Binder variants against larval cuticle protein 65Ab1

The target is larval cuticle protein 65Ab1 from Drosophila melanogaster.

Target sequence: NLAEIVRQVSDVEPEKWSSDVETSDGTSIKQEGVLKNAGTDNEAAVVHGSFTWVDEKTGEKFTITYVADENGYQPQGAHLPVAPVA

Starting minibinder: SEEKARARRILRYNLEINKPVIRSLAEQFKEMMGKEERLRRLDVVEQAFQIQFQGMAEDAGLEDDPEAKEMERELKEVFDEVRAQQ

Here is the predicted structure of the unmutated complex.
Amino acid sequence: NLAEIVRQVSDVEPEKWSSDVETSDGTSIKQEGVLKNAGTDNEAAVVHGSFTWVDEKTGEKFTITYVADENGYQPQGAHLPVAPVA
Amino acid sequence: SEEKARARRILRYNLEINKPVIRSLAEQFKEMMGKEERLRRLDVVEQAFQIQFQGMAEDAGLEDDPEAKEMERELKEVFDEVRAQQ
């Protein structure tokens, strides 16, 4: 069986949205997005998010945070290698 | 309606941002766990992302919308893709 839902919150508004999902195995997704320059030719989404999981064997928790915008997807995390940006 | 069109655009932004997140997570899992563990983890991760998308669609009144259902299928396709690359 897959994990049970612990938390599920969603809020979709005309120019912003958020979501918060957690399942019983410690997996979670949180995201907050906004439309910048909404309604213009320069409209773009800017999202800040995080993803968490727990290693079932060790109990170690891993978190990736990220920003996604008109420049692309930019993950960040203590365990991630730092990628050079051109 | 215009409200539904705006909400579909929000859902599309969310989906397109999640695709590189999912691919990045799958690559991280290759570095951290064996194949059987990766497949179990991907199943739980897919559940979490589907809960997120479905919750946002429900909040926006698009749970039965054909475009939203197509986006849900696209989400499943990304997970099928990463499973095939394990």

All structures and outcomes here are computed predictions rather than measurements, and real binding may differ.

1. What does Q47S, in the binder's second helix, do to the starting design? The candidate ranks about the same, so the start remains the baseline. Binder Gln47 lies against target Leu2 and hydrogen bonds to the backbone of target Ala3, whereas the shorter serine holds no lasting contact. Either those interactions matter little, or gains elsewhere, such as a salt bridge from binder Arg6 to target Glu15, offset their loss.

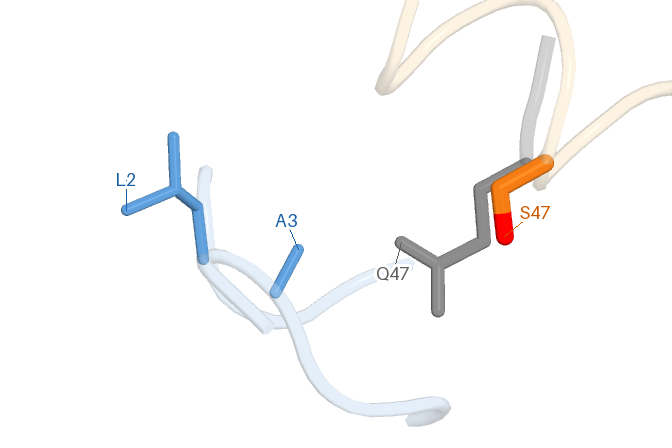
Q47S beside target Leu2 and Ala3, with the old side chain in gray, the new one in orange and target residues in blue. Throughout, dashed lines are the polar contacts of just the one model drawn; the text goes by what most predictions agree on, which may be fewer bonds.

2. How does V44A, a turn earlier on the same helix, compare? It is computed to be neutral and is not kept. Binder Val44 only grazes target Leu2, Thr23, Asp25 and Thr27, and alanine just brushes the last two. Neither side chain can hydrogen bond to this mostly polar patch, so trimming the valine probably gives up little and adds nothing.

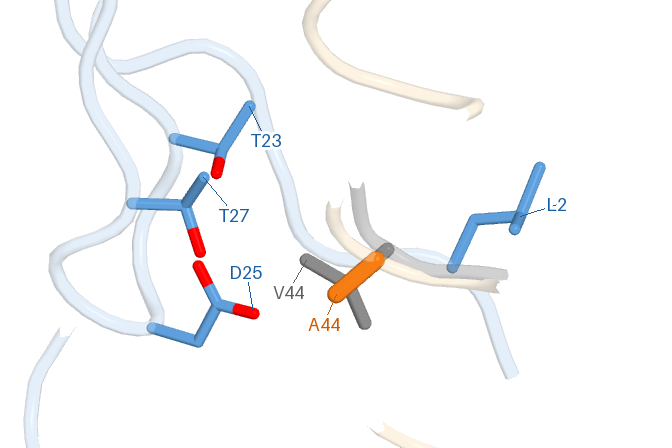
V44A with target Leu2, Thr23, Asp25 and Thr27.

3. What if the edit there is V44S? This candidate ranks slightly better and becomes the baseline. Where valine makes only glancing contact, binder Ser44 hydrogen bonds to target Asp25 and Thr27. Alanine is similarly small and brings no benefit, which suggests that the gain comes from serine's hydroxyl finding polar partners.

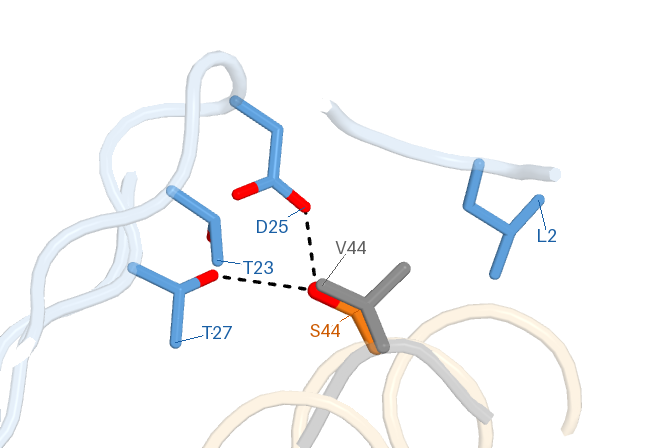
V44S with target Leu2, Thr23, Asp25 and Thr27.

4. How does R9K/V21L/R41Y/A60F, spread over the first two helices, fare? The set is computed to be unfavorable and is dropped. Binder Lys9 keeps the salt bridge to target Glu43, Leu21 still meets target Tyr66 and Tyr73, and Phe60 still meets target Val12. Binder Tyr41 stays against target Trp53, but its hydrogen bond goes to the backbone of target Glu56, where arginine's goes to Val54. Elsewhere, binder Ile10 leaves target Val12, perhaps displaced by the phenylalanine. With so many partners preserved, the contacts point to no single cause.

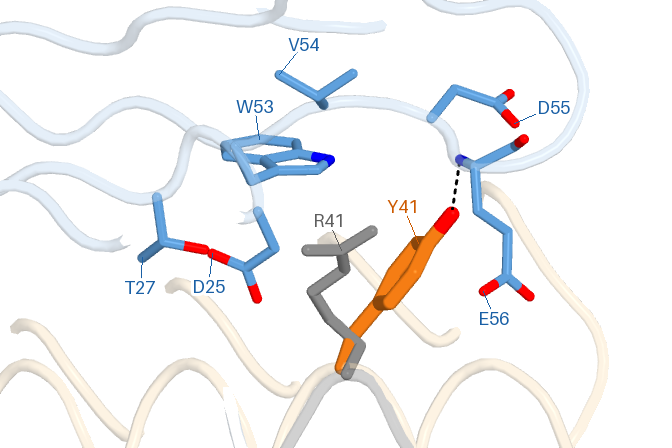
R41Y with target residues including Trp53, Val54 and Glu56.

5. Where does I17V/S24H/Q28I/Q47L land? It ranks better, and all four edits enter the baseline. In the first helix, binder His24 keeps serine's contact with target Tyr73, adds a hydrogen bond to it and reaches target Pro75. Binder Ile28 gives up glutamine's contacts with target His79 and Leu80 to lie against target Trp53, while Val17 retains target Val47 and Ala68. Binder Leu47 replaces a hydrogen bond to the backbone of target Ala3 with nonpolar contact. Fuller coverage of the target's aromatic rings is a plausible reason, though no edit can be credited alone.

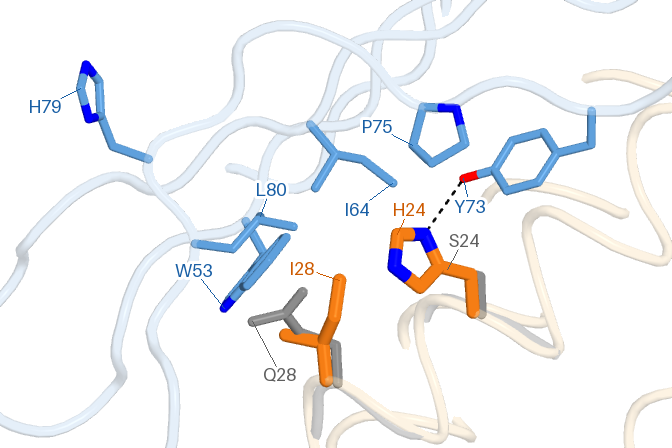
Q28I and S24H with target Trp53, Ile64, Tyr73, Pro75, His79 and Leu80.

6. What follows from H24W/L25M/M32Y/M56A? The candidate ranks worse, and the baseline stands. Binder Trp24 keeps histidine's partners and spreads along target Leu80 through Pro84, and Tyr32 retains target Trp53 and Phe62. However, binder Met25 holds only target Phe51, losing leucine's contacts with Trp53 and Ile64. In the second helix, Ala56 keeps the backbone hydrogen bond to target Ser10 but cannot reach target Val12, Trp17 and Ser19 as methionine does. The new contacts near the target's tail apparently fail to make up for thinner packing on its strands.

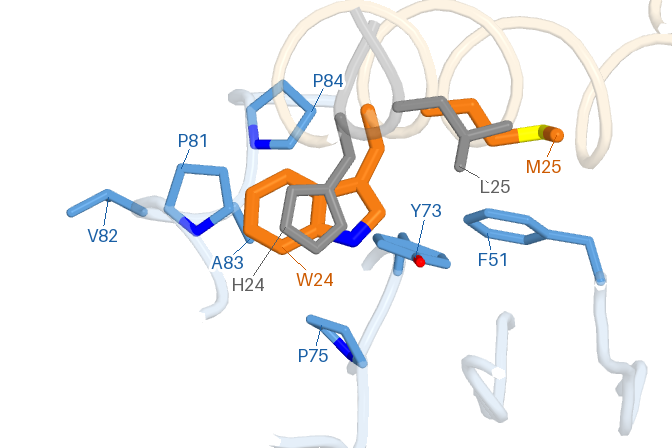
H24W and L25M with target Phe51, Tyr73, Pro75 and Pro81 through Pro84.

7. And what of H24E/M32R/A48L/Q52K? It is computed to be slightly unfavorable and is set aside. Binder Glu24 preserves histidine's contacts, and Leu48 extends beyond alanine's partner, target Ile29, to target Val21, Thr23, Thr27 and Ser28. Binder Arg32 keeps target Phe62 but loses Trp53, while Lys52 keeps the hydrogen bond to target Gln31 but loses the one to Ser19. Placing charges beside nonpolar surface may carry a cost, since they must shed water, but these edits are not separated.

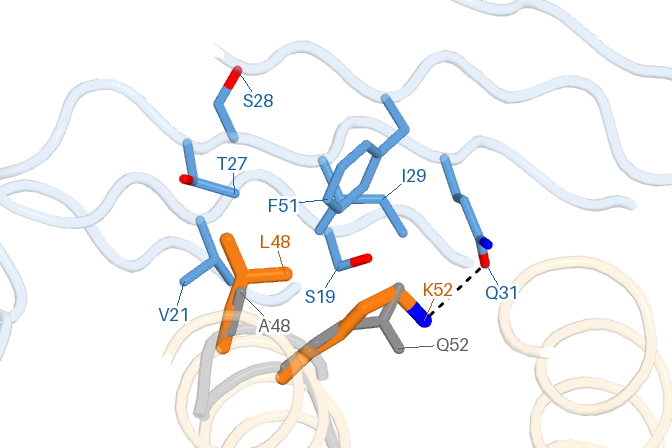
Q52K and A48L with target residues including Ser19, Val21, Ile29 and Gln31.

8. Does V21M, in the binder's first helix, change the ranking? It ranks slightly worse, so valine stays. Both side chains rest against target Tyr66 and Tyr73, and the direct contacts do not explain the difference. Elsewhere some contacts form, but binder Leu25 loses target Trp53 and binder Tyr13 loses target Trp17. The longer side chain may shift how the helix sits.

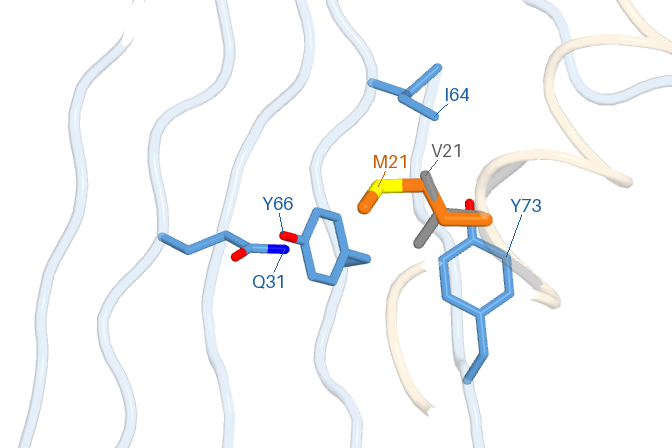
V21M with target Gln31, Ile64, Tyr66 and Tyr73.

9. What is the effect of H24F/E37R/G55H/D59M? The combination ranks worse and is not carried forward. In the second helix, binder Arg37 turns glutamate's like-charge pairing with target Asp55 and Glu56 into salt bridges, though it now lies near the positive target Lys57. Binder His55 hydrogen bonds to target Ser10, which glycine hardly reaches. Against that, binder Phe24 cannot hydrogen bond to target Tyr73, and Met59 loses aspartate's bond to the backbone of target Val12. Those losses may outweigh the gains, as exposed salt bridges often contribute little.

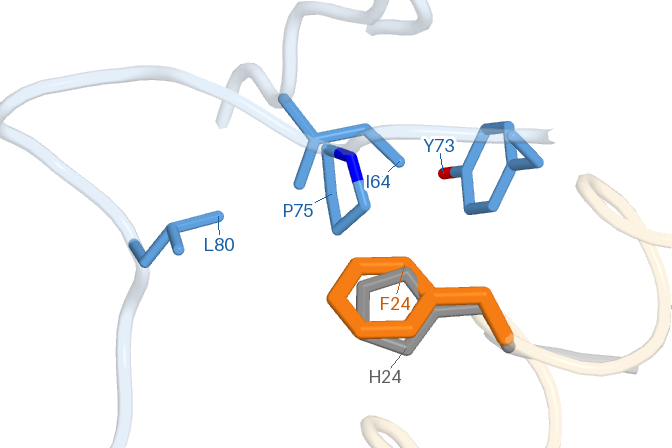
H24F with target Ile64, Tyr73, Pro75 and Leu80.

10. How does R6L/R41Q/I51T/R83I, involving all three helices, compare? It comes out about level, leaving the baseline unchanged. Binder Leu6 keeps target Pro14 but loses Leu35 and the salt bridge to Glu15. Binder Gln41 stays on target Trp53 and hydrogen bonds to target Thr27 in place of Val54. Binder Thr51 keeps isoleucine's packing partners without its backbone bond to target Gln8, and position 83 has no stable target contact either way. The lost interactions seem dispensable, unless opposing effects cancel.

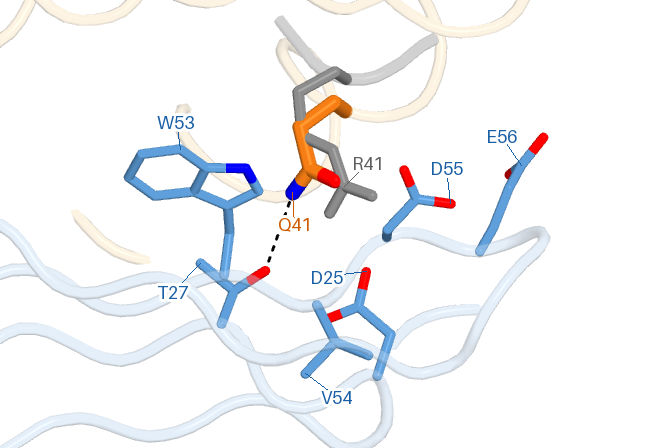
R41Q with target residues including Thr27, Trp53 and Val54.

11. What happens with I28F alone? The edit is computed to be unfavorable, and isoleucine is retained. Binder Phe28 still touches target Trp53 and adds target Leu80 and Pro81, but binder Met32, a turn along the helix, loses its own contact with Trp53. Binder Tyr13 also parts from target Trp17. The ring may crowd its neighbors, so a side chain that gains partners can still cost the interface as a whole.

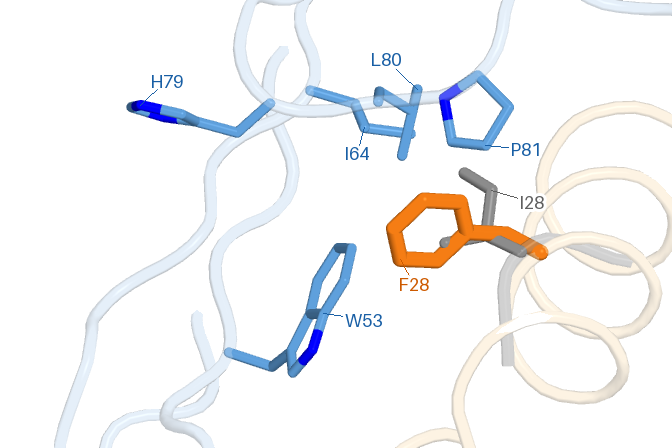
I28F with target Trp53, Ile64, His79, Leu80 and Pro81.

12. Does R41K, which keeps the positive charge, make a difference? The ranking hardly moves, and arginine stays. Binder Lys41 preserves the hydrogen bond to the backbone of target Val54 and forms a salt bridge with target Asp25, but gives up arginine's contact with target Trp53. This looks like an even exchange at a position with both acidic and aromatic neighbors.

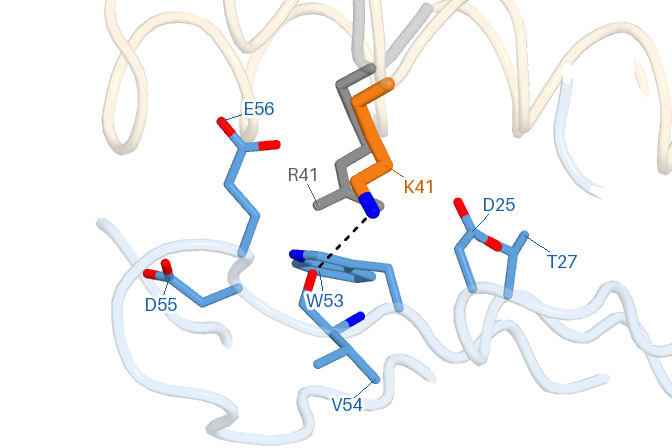
R41K with target residues including Asp25, Trp53 and Val54.

13. What comes of R6L/R41K/A48L/A68V? This candidate is computed to be neutral and is not adopted. Binder Leu6 loses the salt bridge to target Glu15, Lys41 repeats its exchange, and Val68 in the third helix makes no lasting target contact. Binder Leu48 reaches well beyond target Ile29, including to target Val21, Thr23, Thr27 and Phe51, while nearby binder Ser44 loses its hydrogen bond to Thr27. There seems to be room for leucine, but neither candidate containing it shows a net benefit.

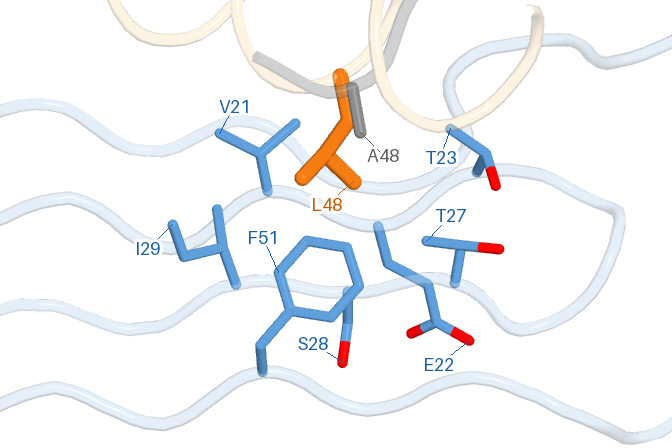
A48L with target residues including Val21, Thr23, Thr27, Ile29 and Phe51.

14. How does H24Y fare by itself? It ranks worse, so histidine remains. Binder Tyr24 keeps target Pro75 and picks up Ile64 and Leu80, but loses both the packing and the hydrogen bond with target Tyr73. That loss is a likely cause. The bond alone guarantees nothing, however, since tryptophan and glutamate keep it in candidates that rank lower, albeit alongside other edits. Histidine may suit this spot by combining a compact ring with hydrogen bonding.

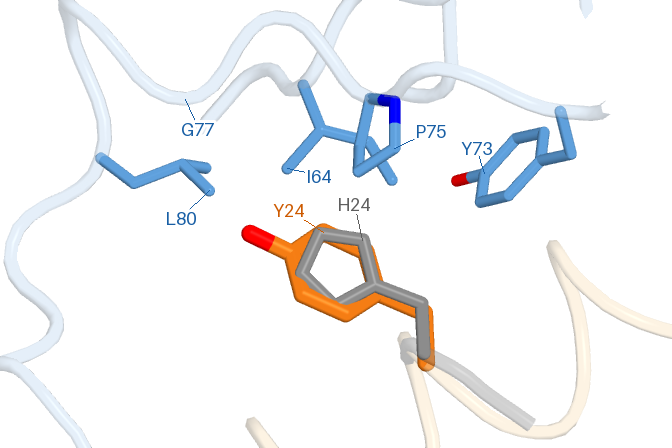
H24Y with target Ile64, Tyr73, Pro75, Gly77 and Leu80.

15. Does moving a side-chain branch with I51L matter? The result is about the same, and the baseline holds. Like isoleucine, binder Leu51 sits against target Ile5, Gln8 and Val21 and makes a backbone hydrogen bond to Gln8. This part of the target appears indifferent to the exact shape of the aliphatic group.

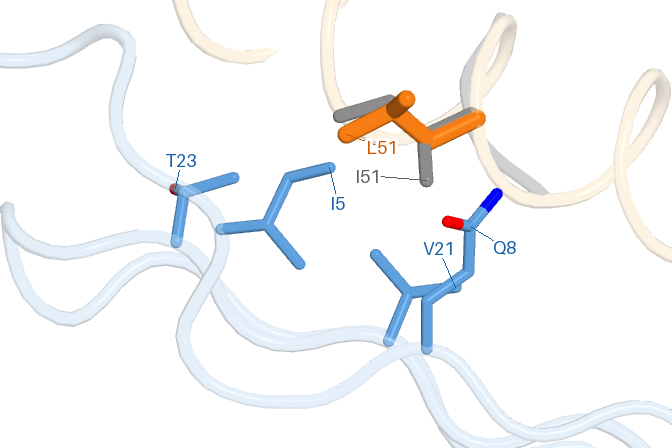
I51L with target Ile5, Gln8, Val21 and Thr23.

16. What does R9N do, early in the first helix? It is computed to be slightly favorable and joins the baseline. The salt bridge from binder Arg9 to target Glu43, a loop residue, becomes a hydrogen bond from Asn9. Neighboring binder Ile10 gains target Pro14 and Glu15, although binder Gln52 loses its hydrogen bonds to target Ser19 and Gln31. The shorter side chain may let this end of the helix settle, but such mixed changes leave the reason uncertain.

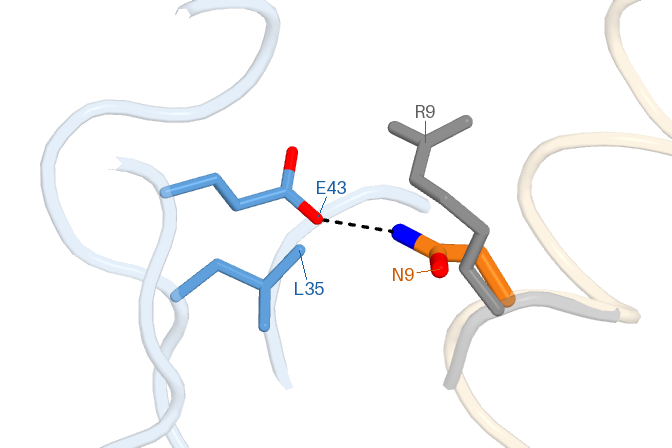
R9N with target Leu35 and Glu43.

17. Where does I51M rank? It is roughly level with the baseline and is not kept. Binder Met51 holds target Ile5 and Gln8, loses target Val21, and restores a backbone hydrogen bond to Gln8 that the current baseline lacks. Together with the leucine and threonine candidates, this suggests a tolerant position.

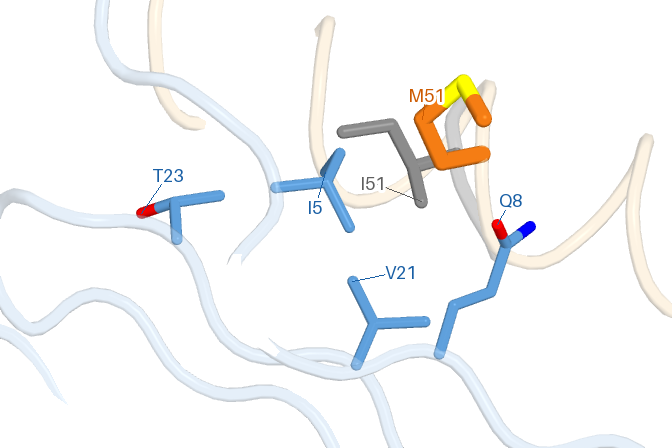
I51M with target Ile5, Gln8, Val21 and Thr23.

The best design overall carries R9N/I17V/S24H/Q28I/V44S/Q47L. It ranks far better than the start, and its interface is predicted with confidence.

Its sequence: SEEKARARNILRYNLEVNKPVIRHLAEIFKEMMGKEERLRRLDSVELAFQIQFQGMAEDAGLEDDPEAKEMERELKEVFDEVRAQQ

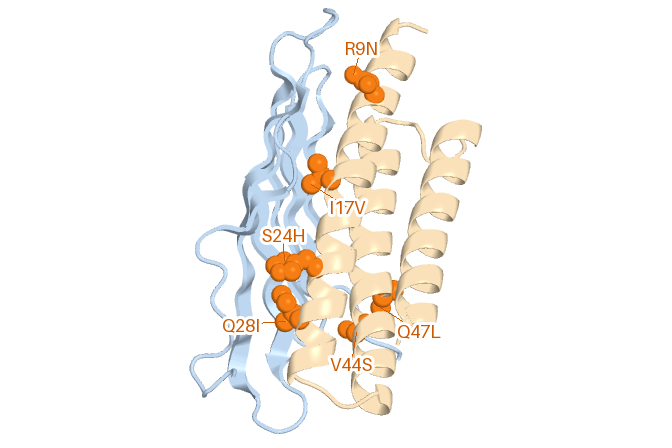
The whole final complex, with the target in pale blue, the binder in pale orange and the side chains that differ from the start as orange spheres.

So what does this target want from a binder? The predictions favor two helices that lay nonpolar side chains across its strands. On the first, binder Ile10 and Tyr13 cover target Trp17 and Leu35, Val17 meets target Val47 and Ala68, and Val21 meets target Tyr66 and Tyr73. Binder Leu25, Ile28, Phe29 and Met32 gather around target Trp53. On the second, binder Val45, Ala48 and Phe49 cover the patch formed by target Ile29 and Phe51, and Met56 reaches target Val12 and Trp17. Several of these positions are never varied, so their roles rest on modelled contacts alone.

Around that core, the predictions favor compact hydrogen-bonding side chains: binder His24 for target Tyr73 and, by slight margins, Ser44 for target Asp25 and Thr27 and Asn9 for target Glu43. Binder position 51 accepts isoleucine, leucine or methionine, and position 41 accepts arginine or lysine.

They disfavor tyrosine at binder position 24, phenylalanine at 28 and, mildly, methionine at 21. Less certainly, because the edits come in groups, they argue against other large rings at 24, a charge at 32 and trimming Met56. Added bulk that reaches the target's tail is not favored when packing on its strands is lost along the way.